Minibinder design against a DUF1877 family protein

The starting design was a 63-residue minibinder for a DUF1877 family protein. All structures and binding effects described here came from computation, not from measurement.

Target sequence: MSYQAMWFLIPAPADVVERHGPRLRTLLDAHAADPGNRALRRRWEREGLAPEELEELAVGLLGEDPDGLYAVWEDCGTAGPCAAVQARNRYPVLGLAHGLGPERTAGLPGWFGDVVVGPEEVRAALPAVEAVFDLDGAERRAAERRALDALRTDDLSGLFDAVLPVWRAAAEAGHGLIGAQFVP

Starting binder sequence: MTFAEFLKEKIEEELSEEEREKFDFFKGLESYDDGDPLVLVLTGELAAFLFDVVKEYRKEIKS

Predicted structure:
């Protein structure tokens, strides 16, 4: 049995973040505070995880209940550039986690792609996000190979190029960002 | 109907030939089967299109 998993990164004006953000932030904080998740995260950082363990750690907080995200989209779906990634039988952010590794991934706000940040937080975090994706030459190719292996695909068309332009556009427009993984 | 089949149908119905030629994921859809992962990375208007297709697909499979 196969399933479709999505990751959307959506620019959101401050009022949309204030209206929809608290619920998502509560889910994110509870998940990040869970002792089991924290222990798995520390082990990943120290010695790595088996693929199924990292997949469990990177699972989307919305799961199969994306209605909150659809409400965000209805309020601001055309507010600016956004990113969307679809993967089969895997959460798409798993490719970034494997490709970037735990040190670079720690520079991303949120939890494995699930993120709620207001406009001021976007501007404050942007330099760190830029550093995360500052990959060149062989380092870039190695990260891409790890991501291809993790998602079991031969084609990752621009995964490592999709994120930073959305962050930059949101910073320039004075928007926040809402990122979520889900199953439709 | 699978998501890939649904998406192909919406692409043919709603996108011009020029727009379809610019979609990297279009190549993946042509060779798609249940054994292969399907990874699509879109930004801008194309991401918005995909999101709208995902909303419609959810309605289709829930009914």
């Amino acid at each position: 049995m196969s399933y479709q998993a999505m990751w959307f990164l959506i620019p959101a004006p401050a009022d949309v973040v204030e209206r929809h953000g608290p619920r998502l932030r509560t889910l994110l904080d509870a998940h990040a505070a869970d002792p089991g998740n924290r222990a798995l995260r520390r082990r990943w950082e120290r010695e790595g995880l088996a693929p199924e363990e990292l997949e469990e750690l990177a699972v989307g907080l919305l799961g199969e209940d994306p209605d909150g995200l659809y409400a965000v989209w209805e309020d601001c779906g055309t507010a600016g550039p956004c990113a969307a990634v679809q993967a089969r039988n895997r959460y798409p952010v798993l490719g970034l986690a494997h490709g970037l590794g735990p040190e670079r991934t720690a520079g991303l706000p949120g939890w494995f792609g699930d993120v709620v940040v207001g406009p001021e937080e976007v501007r404050a975090a942007l330099p760190a996000v830029e550093a995360v994706f500052d990959l060149d030459g062989a380092e870039r190719r190695a990260a891409e190979r790890r991501a291809l292996d993790a998602l079991r695909t031969d084609d990752l068309s621009g995964l490592f190029d999709a994120v930073l332009p959305v962050w930059r556009a949101a910073a320039e427009a004075g928007h926040g960002l809402i990122g979520a993984q889900f199953v439709p | 109907m699978t998501f890939a089949e649904f998406l192909k149908e919406k692409i043919e119905e709603e996108l011009s030939e020029e727009e379809r030629e610019k979609f990297d994921f279009f190549k993946g859809l042509e060779s798609y089967d249940d054994g292969d992962p399907l990874v699509l990375v879109l930004t801008g208007e194309l991401a918005a299109f995909l999101f709208d297709v995902v909303k419609e697909y959810r309605k289709e499979i829930k009914s």

The binder's strand paired with a target strand, with backbone hydrogen bonds from L40, L42 and the following G44 to target Q86, A84 and C82. Its third helix lay against target F8, Y70, W73 and F182. F3 in its first helix rested on target Q4 and M6, and the loop before its strand met target R88. Mutations below are all in the binder.

Trial 1. T43→F/R58→D changed a loop threonine that grazed target C82, A83 and A162, and a third-helix arginine that lay against target P66, Y70 and P184. The pair came out behind the starting design in the prediction. No reliable pose emerged, so the cause was uncertain. Phenylalanine may have crowded the end of the strand, or aspartate may have been repelled by target D67.

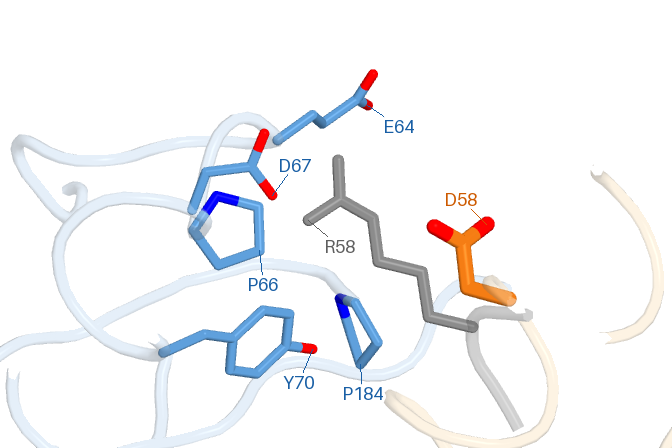
R58→D overlaid on the earlier pose near target P66, D67 and Y70, with the old side chain gray, the new one orange and target residues blue. Here and below, any dashes link polar atoms that lie close in one sampled model; the text counts only contacts that most of the models share.

Trial 2. A4→L enlarged a first-helix residue that had no persistent contact with the target. Predicted binding was essentially unchanged. The leucine found no stable partner either, which probably explained the indifference, and the starting design was kept.

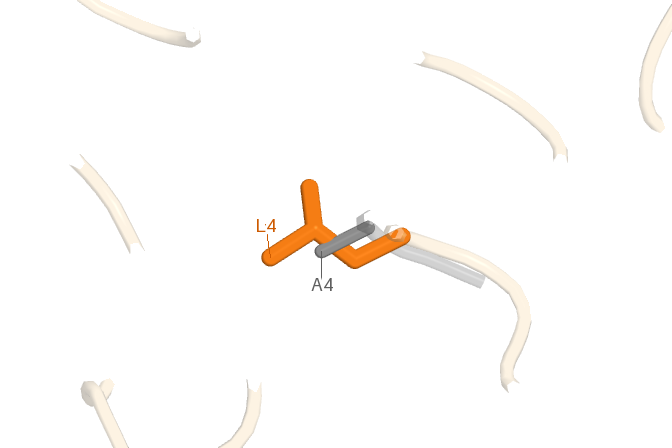
A4→L, with no target residue close enough to draw.

Trial 3. D33→Q/T43→I replaced a loop aspartate that brushed target R88 and the threonine beside target C82, A83 and A162. This was expected to reduce affinity greatly. The binder could not be placed with confidence. Removing a negative charge near the arginine and adding bulk at position 43 were both possible causes.

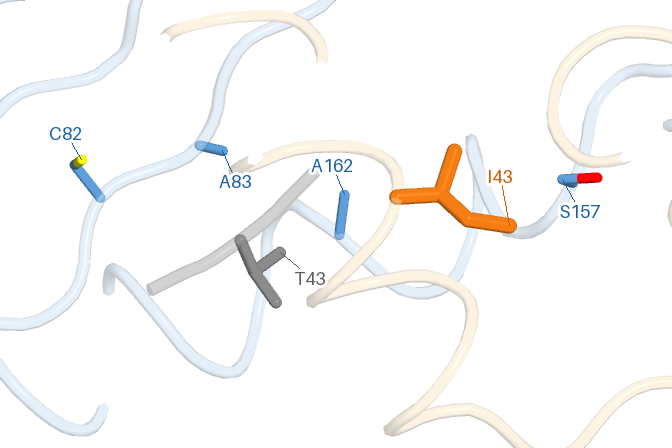
T43→I overlaid on the earlier pose, with target C82, A83, S157 and A162.

Trial 4. L29→F/L38→Y altered two loop leucines: L29 had no lasting target contact, and L38 lightly touched target Q86, A87 and R88. The variant came out ahead in the prediction, and both mutations were carried forward. Y38 packed against target Q4, Q86 and R88, hydrogen-bonded to both glutamines and paired its backbone with that of R88. F29 only skimmed the glutamines. Tyrosine, offering both a flat ring and a hydroxyl to this polar patch, seemed the likelier contributor, though neither mutation was tested alone.

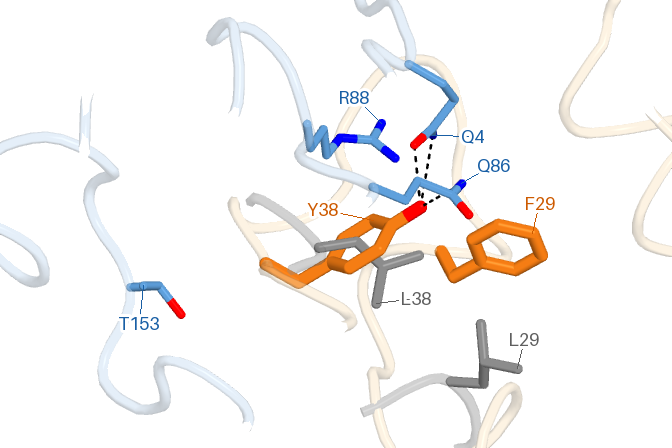
L38→Y and L29→F, with target Q4, Q86, R88 and T153.

Trial 5. V54→A/K55→F changed neighbors in the third helix, where the valine lay against target F8, Y70 and F182 and the lysine against target E74. The prediction put it about level with the best design so far, and it was not kept. A54 contacted target M6 and P184 instead, while F55 reached target L69, Y70, W73 and F182. The added ring may have compensated for the smaller neighbor.

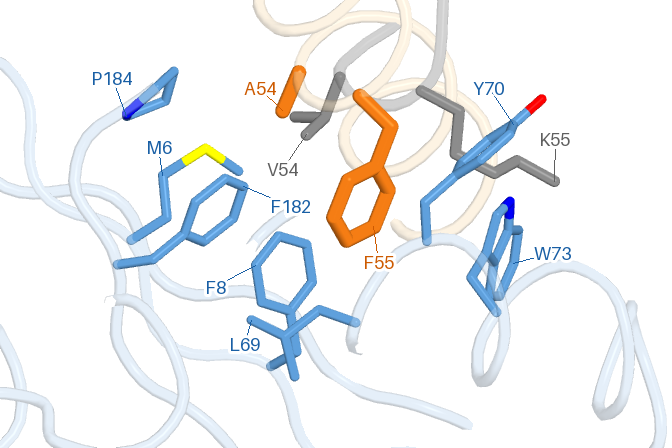
V54→A and K55→F, with target M6, F8, Y70, W73 and F182.

Trial 6. In L42→F/R58→K, the strand leucine had paired through its backbone with target A84, while the arginine had packed on target P66 and Y70 and formed a salt bridge with target D67. The pair was expected to hurt binding. F42 preserved the pairing and added packing against A84, but K58 retained only Y70. Positive charge alone apparently did not reproduce arginine's contacts, although the larger strand residue could also have been responsible.

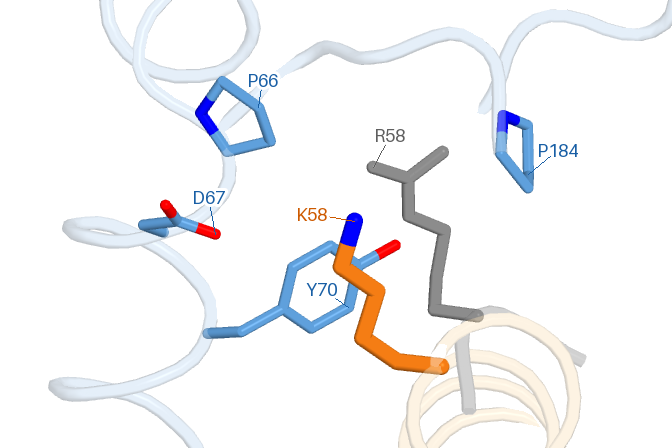
R58→K, with target P66, D67, Y70 and P184.

Trial 7. T43→P replaced the threonine just past the strand, in light contact with target C82 and A83. A loss of affinity was predicted. Proline grazed only C82, and binder A47 and V54 lost their packing on target A83 and F8, respectively. Its rigid backbone may have distorted the turn that positioned the third helix.

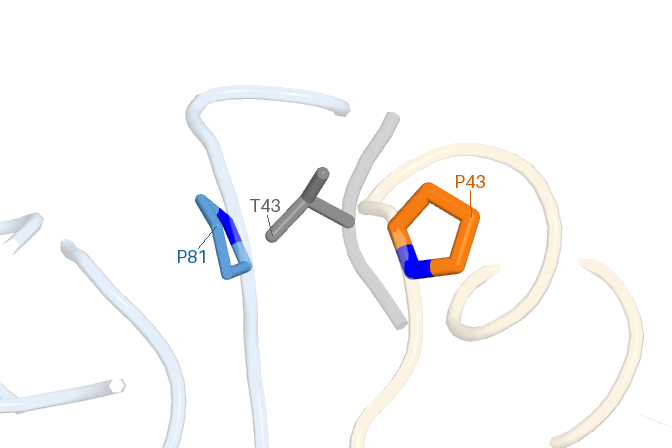
T43→P beside target P81, with the old binder overlaid on the new pose.

Trial 8. L7→I/F51→Q changed a first-helix leucine that just reached target Q86 and a third-helix phenylalanine set against target F8 and W73. The variant fell behind in the prediction. I7 had no stable contact, and Q51 left the aromatic residues to touch target I10 and G77, hydrogen-bonding to the glycine's backbone. That bond was probably poor compensation for putting a polar amide in a hydrophobic site, though I7 may have shared the cost.

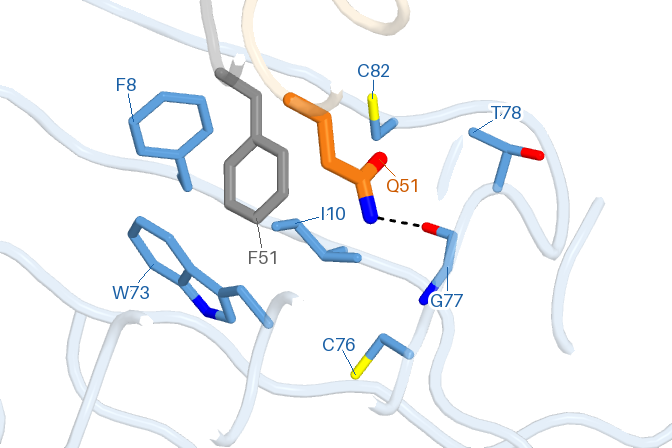
F51→Q, with target F8, I10, W73 and G77.

Trial 9. A4→M/A47→E replaced the first-helix alanine, which lacked a steady partner, and a third-helix alanine resting on target A83. Together they were expected to reduce affinity. M4 made a hydrogen bond from its backbone to target Q4, and E47 lay against target I10 and W73. Binder Y38 lost its packing on target Q4, and binder L50 its packing on target F8. A carboxylate among nonpolar side chains was a plausible cause, as it is costly to strip of water.

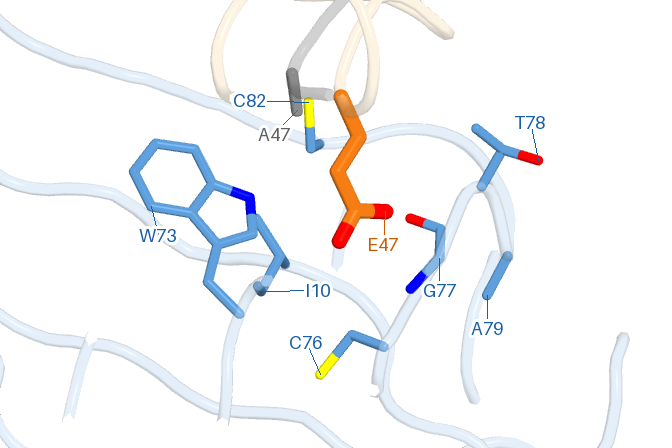
A47→E near target I10, W73 and C82, with the old binder overlaid on the new pose.

Trial 10. A4→L/R58→Y revisited the uninvolved alanine and the arginine that met target P66, Y70 and, through a salt bridge, D67. This combination was expected to enhance affinity, and it became the best design so far. L4 now touched target Q4. Y58 packed against all three of the arginine's partners and hydrogen-bonded to both the side chain and backbone of D67. Since A4→L alone had been neutral in an earlier design, the tyrosine probably supplied most of the gain, covering this helical surface while still satisfying the aspartate.

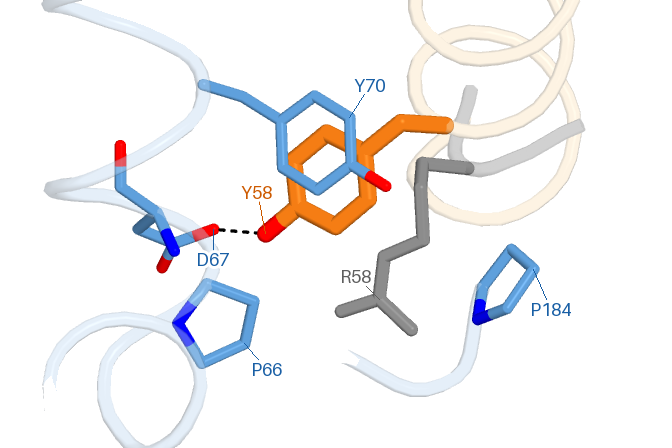
R58→Y, with target P66, D67, Y70 and P184.

Trial 11. F3→Y added a hydroxyl to the first-helix ring that sat on target M6 and P184. It came out ahead in the prediction and was retained. Y3 kept both contacts, added packing on target Q4 and Q86, and hydrogen-bonded to Q86. Tyrosine seemed to suit this border between nonpolar and polar surface, with the ring serving one side and the hydroxyl the other.

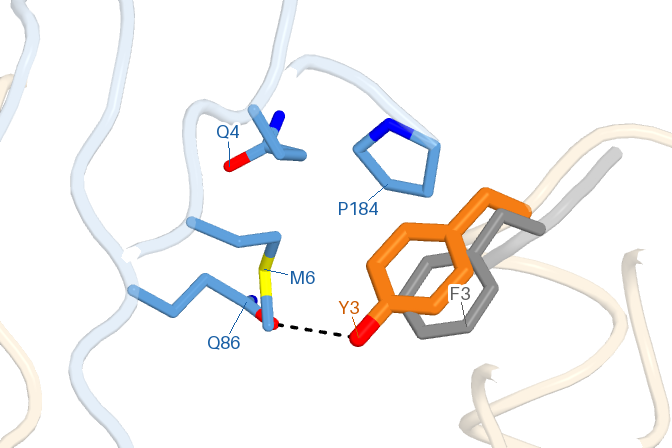
F3→Y, with target Q4, M6, Q86 and P184.

Trial 12. D34→E/K55→F changed a loop aspartate hydrogen-bonded to target S2 and the lysine that now lay along target Y70 and W73, bonding to the tryptophan's backbone. The mutations were expected to hurt binding. E34 had no regular partner, and F55 touched only Y70. Losing the hydrogen bonds may have mattered. Unlike in trial 5, the phenylalanine found no additional packing, here with valine still at position 54.

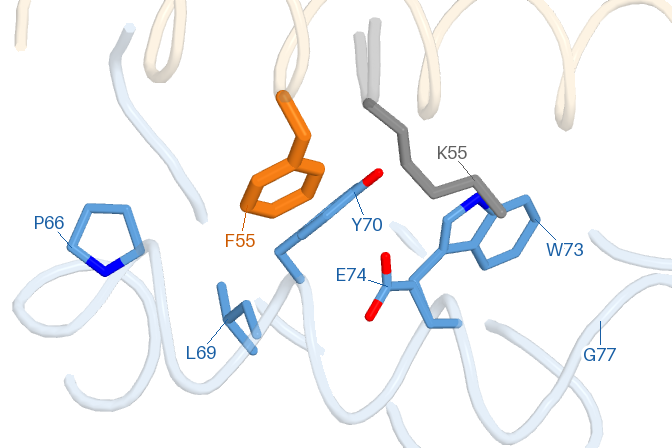
K55→F, with target L69, Y70, W73 and E74.

Trial 13. D36→A shortened a loop residue whose backbone hydrogen-bonded to target R88. It made little difference to predicted binding and was not adopted. Alanine made the same bond, suggesting that the carboxylate was dispensable.

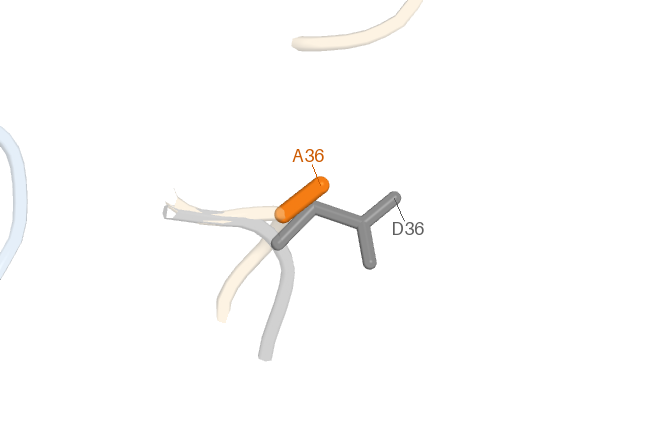
D36→A, with no target residue near enough to be shown.

Trial 14. P37→N/F51→M replaced a loop proline lying on target R152 and the phenylalanine now surrounded by target F8, I10, W73, G77 and T78. The result was a near tie in the prediction, leaving the best design so far in place. N37 kept R152 and added hydrogen bonds with target N89, L151 and T153. M51 packed against target F8, I10 and C82. Methionine apparently filled the hydrophobic site adequately, while the new loop bonds brought no evident net benefit.

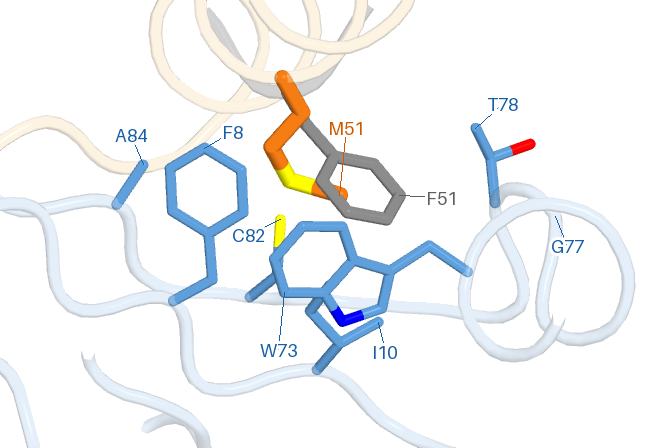
F51→M, with target F8, I10, W73 and C82.

Trial 15. T43→V/F51→M changed the threonine bordering target C82 and A162, along with the phenylalanine in the site around target F8 and W73. Predicted affinity held roughly steady, and neither mutation was kept. V43 made the same faint contacts, and M51 again met target F8, I10 and C82. Valine's close resemblance to threonine in size and shape probably explained why it was tolerated.

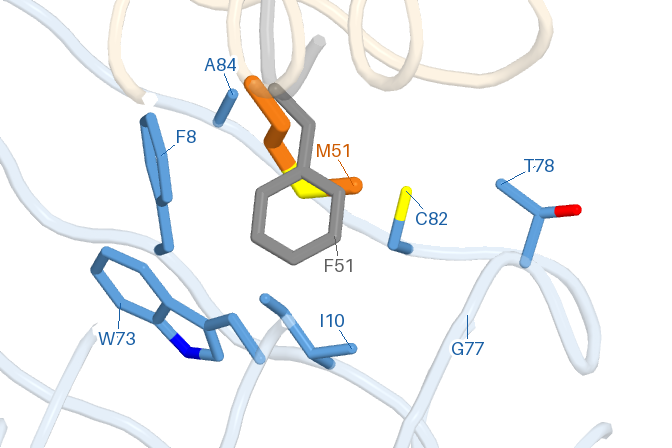
F51→M among target F8, I10, T78 and C82.

Trial 16. Y38→F/V54→T altered the loop tyrosine hydrogen-bonded to target Q4 and Q86 and the valine packed against target F8, Y70 and F182. The pair came out behind in the prediction. F38 retained only its packing and backbone bond with target R88, and binder Y3 also lost both glutamines. T54 sat among target F8, W73 and F182. The Y38 hydroxyl may have organized a network shared by the two tyrosines, but a polar threonine among aromatic rings could also have hurt.

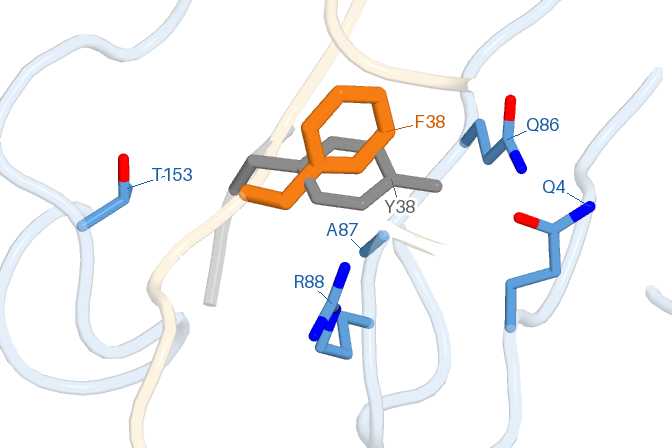
Y38→F, with target Q4, Q86, A87 and R88.

Trial 17. D34→E/F51→M combined changes to the aspartate bonded to target S2 and the phenylalanine against target F8, I10 and W73. No appreciable change in affinity was expected, and the variant was set aside. E34 traded S2 for a glancing contact with target R88, while M51 packed as in trials 14 and 15. The bond to S2 thus seemed expendable, pointing tentatively to K55→F as the liability in trial 12.

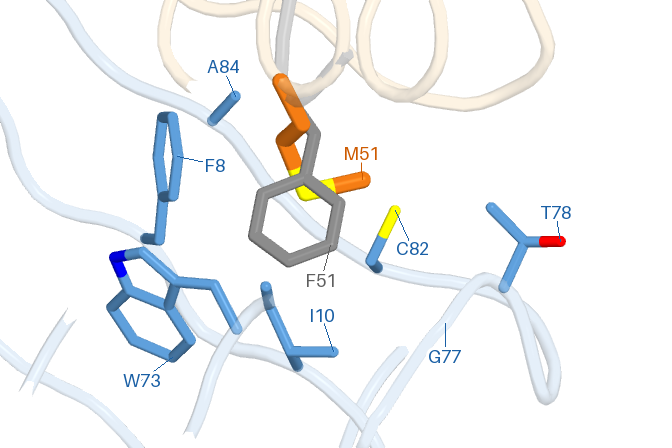
F51→M beside target F8, I10, C82 and A84.

The best design overall was that of trial 11, carrying F3→Y/A4→L/L29→F/L38→Y/R58→Y. It came out far ahead of the starting design in the prediction, with a confidently modelled interface.

Final binder sequence: MTYLEFLKEKIEEELSEEEREKFDFFKGFESYDDGDPYVLVLTGELAAFLFDVVKEYYKEIKS

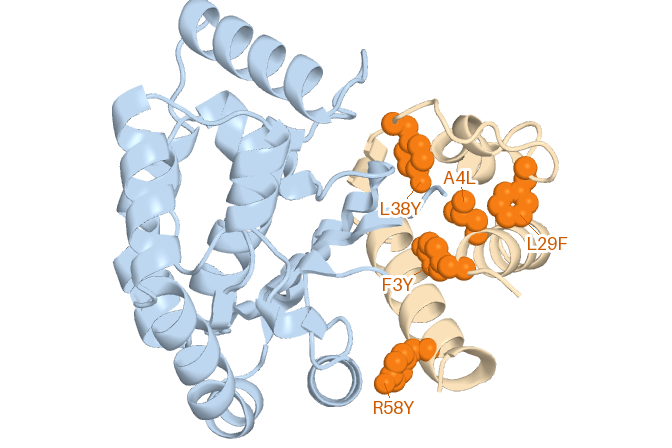
The final complex, with the target pale blue, the binder pale orange and the side chains that differ from the start as orange spheres.

The predictions favored a binder that paired its backbone with target A84, Q86 and R88, while V39 and V41 packed against target L151, L156 and L159. They favored tyrosines where a ring could pack and a hydroxyl could bond: binder positions 3 and 38 at target Q4 and Q86, and position 58 at target P66, D67 and Y70. The third helix was best left nonpolar where it faced the target, with alanine at 47, phenylalanine or methionine at 51 and valine at 54. Lysine was the safer choice at 55, and threonine or valine suited 43, while loop positions 34, 36 and 37 tolerated the changes tried in at least one setting.

The clearest thing to avoid was proline at 43. Evidence from paired mutations also argued, less firmly, against bulkier residues there, polar or charged side chains at 47, 51 and 54, aspartate or lysine at 58, and removing the hydroxyl at 38.